Side-chain preferences of an antibody Fv against a NO VEIN C-terminal domain protein

The surface covered by the binder combines helices, strands and loops, and sets charged side chains among nonpolar ones. It belongs to a Protein NO VEIN C-terminal domain-containing protein from Actinomycetes, and the binder is an antibody Fv. All structures and binding effects described here come from computation, not from measurement.

Target sequence: MPEIVSNRAVEQAAIEYVIAREREEGRLARDTRGTGAAADVDSPPRTIEVKAYGRSARGTDLWLEVRQIEEARRNPDFYIYVVENVRQGSPELFTLKVLGGQRLVHLIQRAKEQRYYTVPWPVADYDAG

Starting design: VH: QVQLVQSGAEVKKPGASVKVSCKASGYTFTSHTMHWVRQAPGQGLEWMGYIMPLNGAAKYHQNFKDRVTMTRDTSISTAYMELSRLRSDDTAVYYCARSLHYDADHDAIGYWGQGTTVTVSS VL: DIVMSQSPSSLSASVGDRVTITCKSSQSLYLFEQNKNMLAWYQQKPGKSPKLLIYWADTLQSGVPDRFSGSGSGTDFTLTISSLQPEDFATYYCQQSKYGYTFGQGTKLEIK

Predicted complex (target, then binder):
Amino acid sequence: MPEIVSNRAVEQAAIEYVIAREREEGRLARDTRGTGAAADVDSPPRTIEVKAYGRSARGTDLWLEVRQIEEARRNPDFYIYVVENVRQGSPELFTLKVLGGQRLVHLIQRAKEQRYYTVPWPVADYDAG
Amino acid sequence: QVQLVQSGAEVKKPGASVKVSCKASGYTFTSHTMHWVRQAPGQGLEWMGYIMPLNGAAKYHQNFKDRVTMTRDTSISTAYMELSRLRSDDTAVYYCARSLHYDADHDAIGYWGQGTTVTVSS
Amino acid sequence: DIVMSQSPSSLSASVGDRVTITCKSSQSLYLFEQNKNMLAWYQQKPGKSPKLLIYWADTLQSGVPDRFSGSGSGTDFTLTISSLQPEDFATYYCQQSKYGYTFGQGTKLEIK
């Protein structure tokens, strides 16, 4: 299998893998990216955020949006699926860690909030300077 | 040692509500999921739902979703189950029960309270 | 909605007998992220709370006598009592935890 070399392709491969695994479990999983949902995959009853890593996630921080933290705190069926080794390209070599329930709630108690502003920079303003 | 001590027996009329308490001791109250299970006379066990005491999030069986509320007070290590709009077929023993493992998902139910008899009759 | 069916609904046996109770689920109870079957067995004596015997289909809970054992995978599970004792007179329940929580209807074990 050819290596997966872009972040977008790594994410796409991880999403497809998660959906396939959820369907093997008998859940009707679908991709919900771009729907305004707090998570990447809806797999009733589970709401799943997918974190894709080309290599290992071991020793790295998990990055969650504020709405995902809020969902984890209120929804007992919110899950984070960490898909690793995705850059290898073969789904049979991917590894999966599943975080949910009280484990996820305990982990996010240690969350550190980061704040950023986005500043629109219209082409007209850029070109005037 | 883990102990779950429930409030005493209740006699209620149809249409009323009941709130059963479950005081936990012998472990960190917020570290395990708390279940509620009932058993009608001569019948089997029926799972009603659970609460995660750390954040208060709860999941209810569909049969009870409109009538049950599960809450907790972490300052006194106590879980509560309130069932509203009672009917005669809600007559049962109601158990609180703690999950087996720390930090577990899809866990077995390891420790049970003594049960609270709720009788609903006119 | 998952269905949990136990067999038999009741049985009589003598002290020293080997007793087998079965539990069947309408869907596989294997949970891939834990590599375990989400099936537990409970014992309940009249007037008492249930007591956990077995979890993960085959793992004996602490303090439970080793005459109790569990086996099976997927949809078909078995509780075995290798040599029945007088104190084993009780009702036994299986319970799945993969798709919410569902108990079997129970198996009443009477000592002959």

Binder residues are marked HC (heavy chain) or LC (light chain), and unmarked residues belong to the target. Numbering runs sequentially along each chain and follows no antibody scheme. At the start, CDR-H2 lies across Pro76, Asp77 and the helix from Gln102 to Gln109. CDR-H3 reaches Arg103, His106, Tyr79 and Arg46, while the light chain covers the area around Glu25 and Arg46. Each design is made from, and compared with, the running best, initially the starting design.

The first design pairs HC T30Q with HC H32S in CDR-H1, a combination that seems not to matter for predicted binding. HC Thr30 only grazes Gln102 and His106, whereas the glutamine makes a backbone hydrogen bond to Gln102. HC residue 32 stays at the margin of Gln102. Elsewhere, HC Lys59 gains contact with Pro76 and HC Tyr102 loses contact with His106, so gains and losses may cancel. Neither substitution is kept.

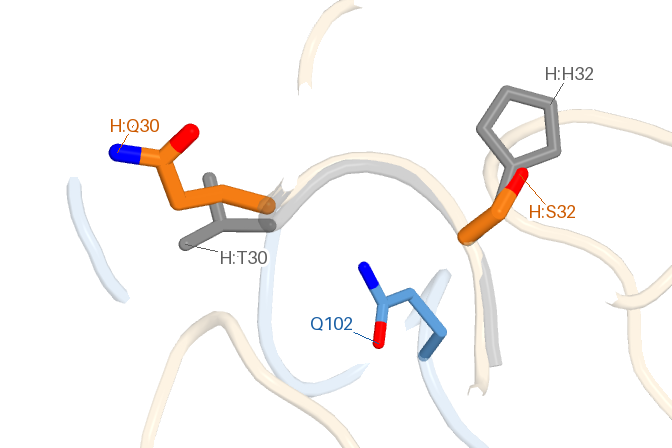
HC T30Q and HC H32S beside Gln102, with old side chains in gray, new ones in orange and the target in blue. These views use one predicted model apiece and draw its polar contacts as dashes; the text counts only contacts that most of the models share.

Modeling suggests that with HC D105I, in CDR-H3, the binder loses much of its affinity. The aspartate rests against Tyr79 and forms a hydrogen bond with it, which an isoleucine side chain cannot do. Loss of that bond is a plausible cause, although the variant cannot be placed reliably on the target.

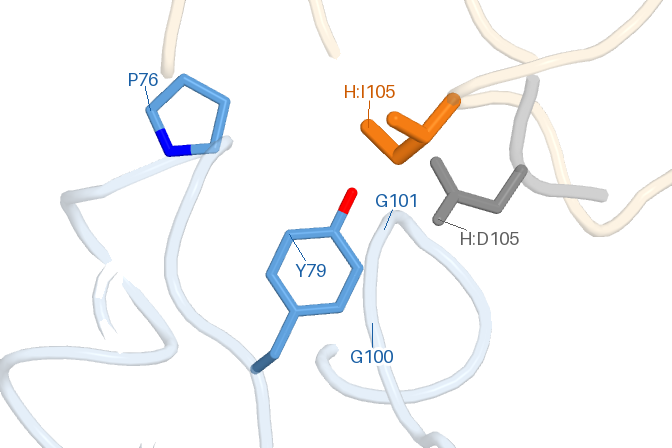
HC D105I with target residues Pro76, Tyr79, Gly100 and Gly101.

The HC D103S design, altered in the same loop, looks in the model like a far worse binder than the running best. HC Asp103 lies against Arg103 and His106, hydrogen bonding to the backbone of the former and also to the latter. The smaller serine may cover less of this helix, but there is no dependable structure to show it.

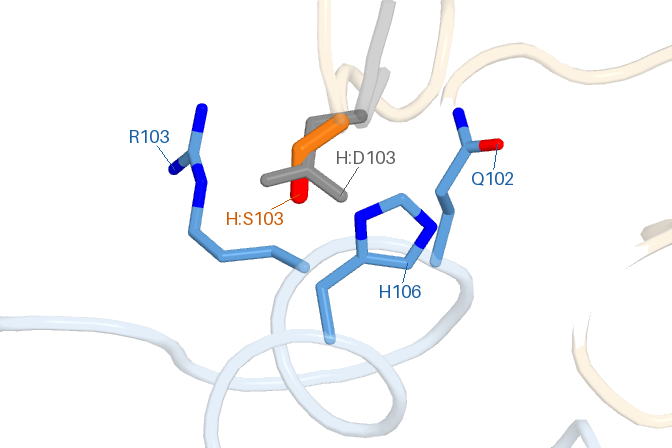
HC D103S beside target residues Gln102, Arg103 and His106.

Against the target, HC P53T in CDR-H2 is predicted to perform better than the running best. The proline hardly reaches Gln102, while the threonine forms a backbone hydrogen bond to it, and HC Lys59 comes to rest on Pro76. Replacing proline frees a backbone amide and relaxes the local geometry, which may let the loop settle against the helix. This design becomes the running best.

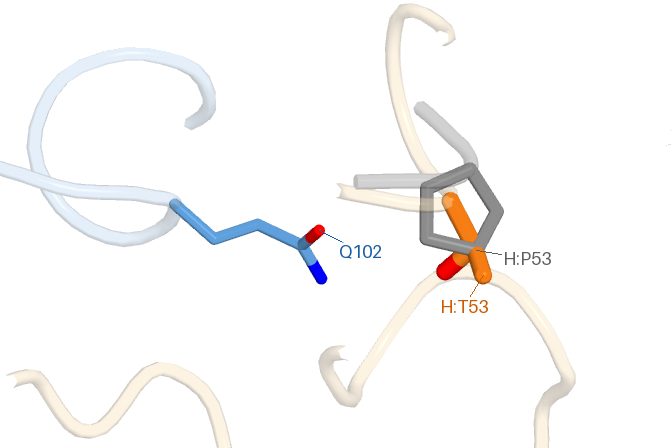
HC P53T next to Gln102 of the target.

The substitution HC K59F seems to hurt predicted binding severely. This CDR-H2 lysine contacts Pro76 and Asp77 and forms a salt bridge with the latter. Phenylalanine would offer the carboxylate a bulky, uncharged ring instead. No trustworthy complex emerges, so the importance of the charge pair remains an inference.

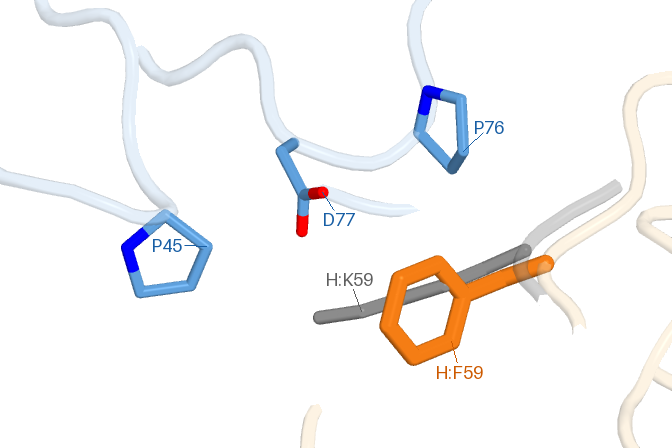
HC K59F with target residues Pro45, Pro76 and Asp77.

With HC D105G, the binder is computed to lose affinity. Glycine gives up both the hydrogen bond and the packing with Tyr79 and makes no lasting contact of its own. LC Lys98 also comes near the like-charged Arg27. As with isoleucine, the missing partner for Tyr79 is a likely explanation, and the aspartate stays.

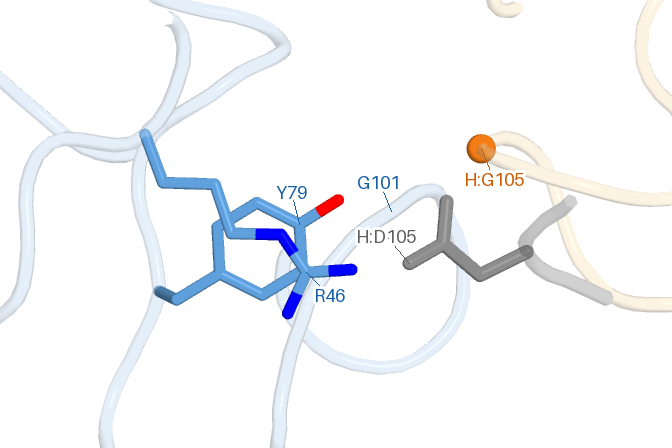
HC D105G among target residues Arg46, Tyr79 and Gly101.

A design carrying LC L31K and LC E33D in CDR-L1 looks like a far worse predicted binder than the running best. LC Leu31 lightly brushes Glu25 and Arg46. LC Glu33, though close to the like-charged Glu25, forms a salt bridge with Arg46 and leans on Val98. A shorter acid might miss Arg46, and a lysine might repel it, but the bound arrangement is uncertain and neither substitution can be singled out.

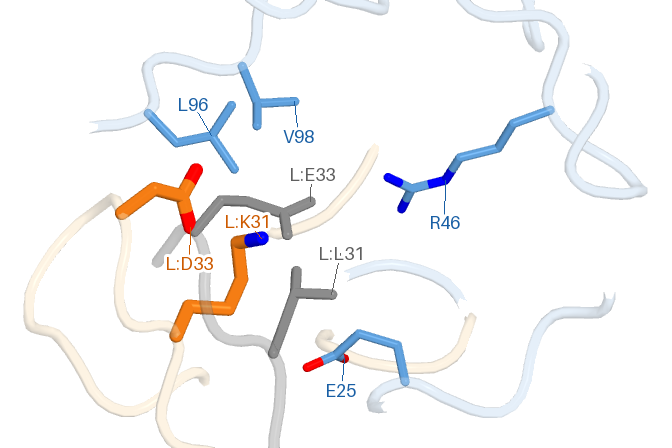
LC L31K and LC E33D with target residues Glu25, Arg46, Leu96 and Val98.

LC L31N is expected to perform worse against the target than the running best. The leucine's faint contacts with Glu25 and Arg46 disappear, and the asparagine establishes nothing stable in their place. So small a change in contacts does not readily explain the result. The leucine is retained.

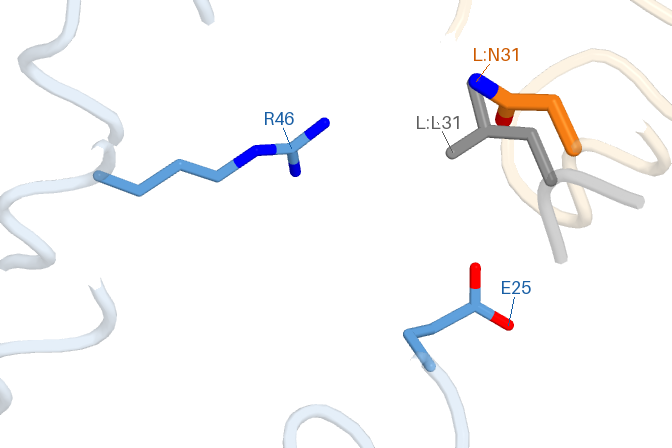
LC L31N near target residues Glu25 and Arg46.

HC D103S, now made alongside HC Thr53, seems to hurt modeled binding, though less drastically than before. Here the aspartate lies against Arg103 and His106 and hydrogen bonds to His106. Serine keeps that bond and the Arg103 contact, and adds a backbone-to-backbone hydrogen bond with Arg103, but it no longer packs against His106. Covering the helix may therefore matter more at this position than hydrogen bonding to it.

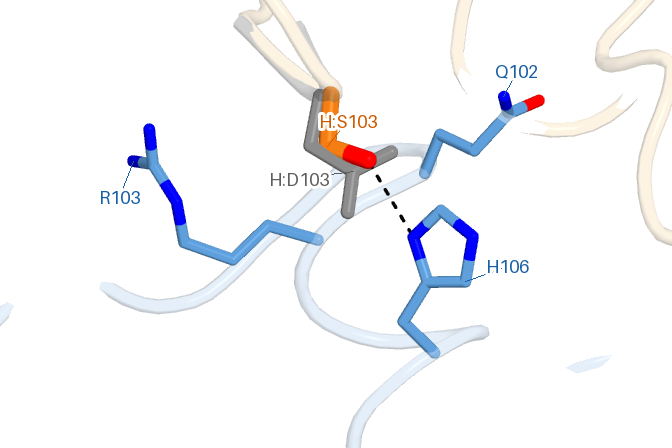
HC D103S with Gln102, Arg103 and His106 of the target.

Modeling suggests that with HC H32S alone the binder retains its affinity. Histidine and serine both merely skim Gln102, consistent with a peripheral role. LC Phe32 gains a backbone hydrogen bond to Glu25, while HC Tyr102 loses its contact with His106. The running best still carries only HC P53T.

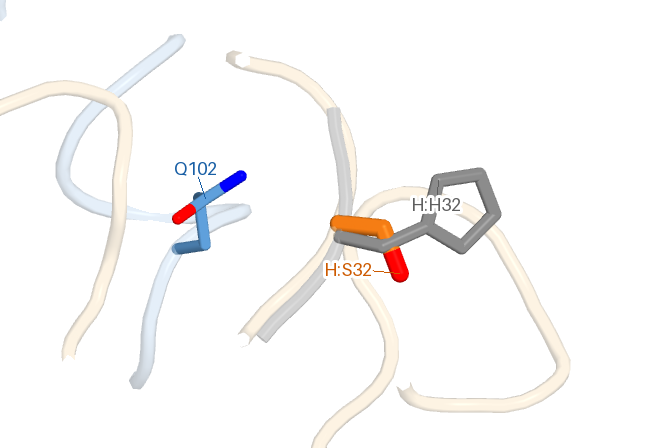
HC H32S beside target residue Gln102.

The design combining HC A57G and HC D105P is predicted to be a far worse binder than the running best. It removes the CDR-H2 methyl group that rests on Pro76 and the carboxylate that engages Tyr79. Glycine and proline could also reshape their loops. The model yields no reliable placement, and although the result agrees with the other replacements of HC Asp105, the two effects cannot be separated.

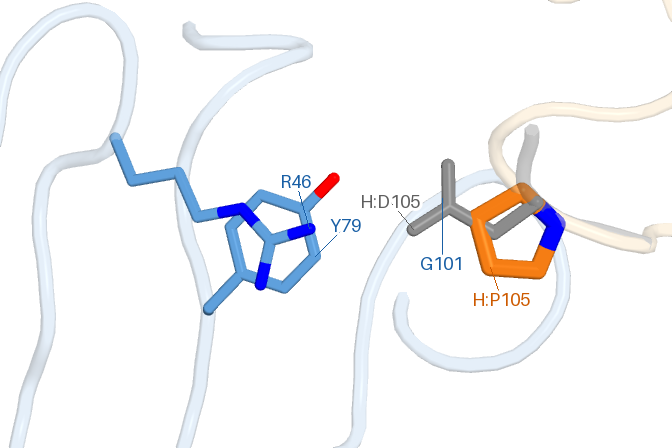
HC D105P with target residues Arg46, Tyr79 and Gly101.

Against the target, HC H32Y together with HC D103L is computed to outperform the running best. HC Tyr32 makes a backbone hydrogen bond to Gln102, which the histidine scarcely reached. HC Leu103 forfeits the aspartate's hydrogen bond to His106 but packs against Gln102 as well as Arg103 and His106. Elsewhere, LC Tyr99 meets Arg27 and LC Lys98 approaches that arginine's like charge, while HC Thr30 loses a backbone hydrogen bond to Gln102 and HC Tyr102 leaves His106. Broader coverage by leucine would fit the serine results, but the credit belongs to the pair, and both are carried forward.

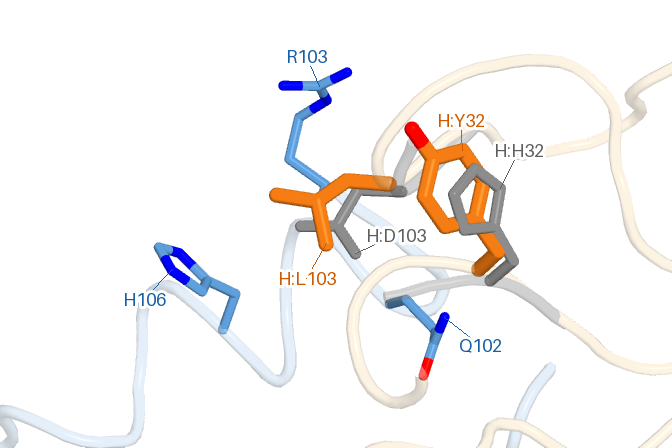
HC H32Y and HC D103L with target residues Gln102, Arg103 and His106.

The CDR-H2 pair HC L54E and HC A57I seems to weaken predicted binding. The glutamate preserves the leucine's contacts with Val105, His106 and Gln109, and exchanges a backbone hydrogen bond to Gln102 for a hydrogen bond to His106. The isoleucine extends the alanine's Pro76 contact to Arg73 and Arg74, and HC Met52 reaches Val105. However, HC Tyr50 loses Pro76, HC Asn55 loses its hydrogen bond to the Arg73 backbone, and LC Tyr99 loses Arg27. Displaced neighbors, or a charge beside the nonpolar Val105, may outweigh the gains. Neither substitution is kept.

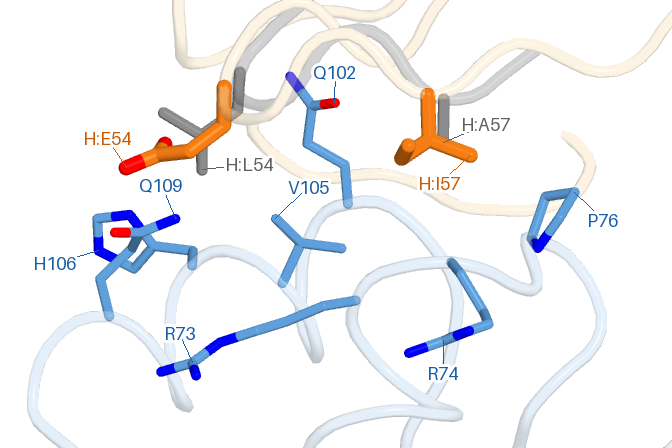
HC L54E and HC A57I with target residues Arg73, Arg74, Pro76, Gln102, Val105, His106 and Gln109.

Modeling suggests that with HC M52F, also in CDR-H2, the binder gains affinity. In the running best the methionine lies on Pro76, Gly101 and Gln102. Phenylalanine keeps these contacts and adds Val105, while HC Leu54 now also packs against Gln102. A broad, rigid ring probably fills the space between Pro76 and the helix better than a flexible chain does. The substitution is retained.

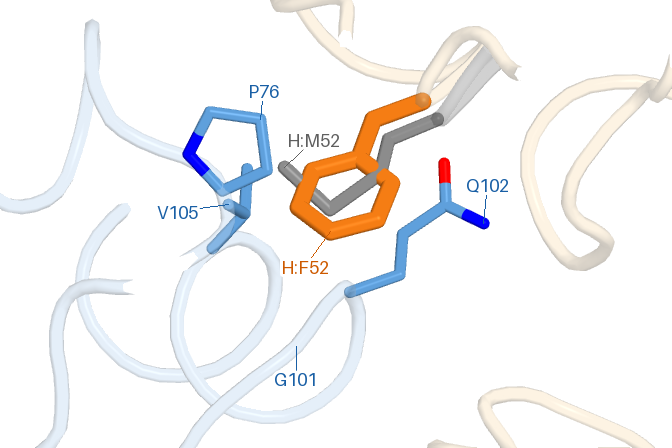
HC M52F with target residues Pro76, Gly101, Gln102 and Val105.

The best design overall thus carries HC H32Y, M52F, P53T and D103L, with an unchanged light chain. It is predicted to bind far better than the starting design, and its interface is modeled with confidence.

Final design: VH: QVQLVQSGAEVKKPGASVKVSCKASGYTFTSYTMHWVRQAPGQGLEWMGYIFTLNGAAKYHQNFKDRVTMTRDTSISTAYMELSRLRSDDTAVYYCARSLHYLADHDAIGYWGQGTTVTVSS VL: DIVMSQSPSSLSASVGDRVTITCKSSQSLYLFEQNKNMLAWYQQKPGKSPKLLIYWADTLQSGVPDRFSGSGSGTDFTLTISSLQPEDFATYYCQQSKYGYTFGQGTKLEIK

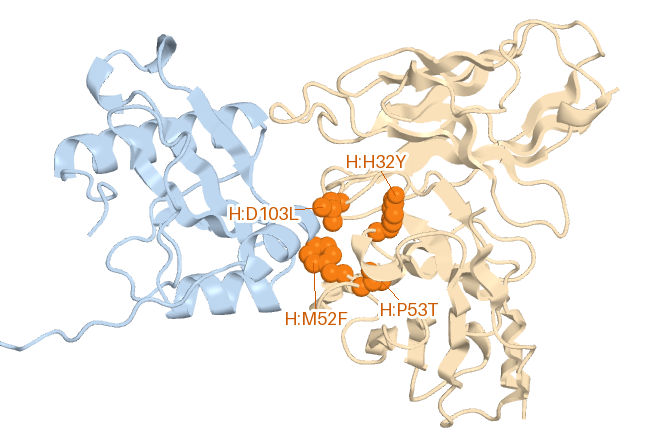
The whole final complex, with the target in pale blue, the binder in pale orange and the side chains that differ from the start as orange spheres.

The predictions favor nonpolar coverage of Pro76 and the helix from Gln102 to Gln109, bordered by specific polar partners. In CDR-H2 this means an aromatic ring at HC 52 and threonine in preference to proline at HC 53, with HC Tyr50, Leu54, Asn55 and Ala57 retained around them. Leucine at HC 103 is favored in combination with tyrosine at HC 32. The polar partners are HC Asp105 for Tyr79, HC Lys59 for Asp77 and, less certainly, LC Glu33 for Arg46, with leucine kept nearby at LC 31. HC His106 and LC Phe32, Lys98 and Tyr99 also contact the target, but alternatives to them are untested. The predictions disfavor replacing the acid at HC 105, exchanging the charge at HC 59 for a ring, shrinking HC 103 to serine, making LC 31 polar, and combining an acid at HC 54 with added bulk at HC 57.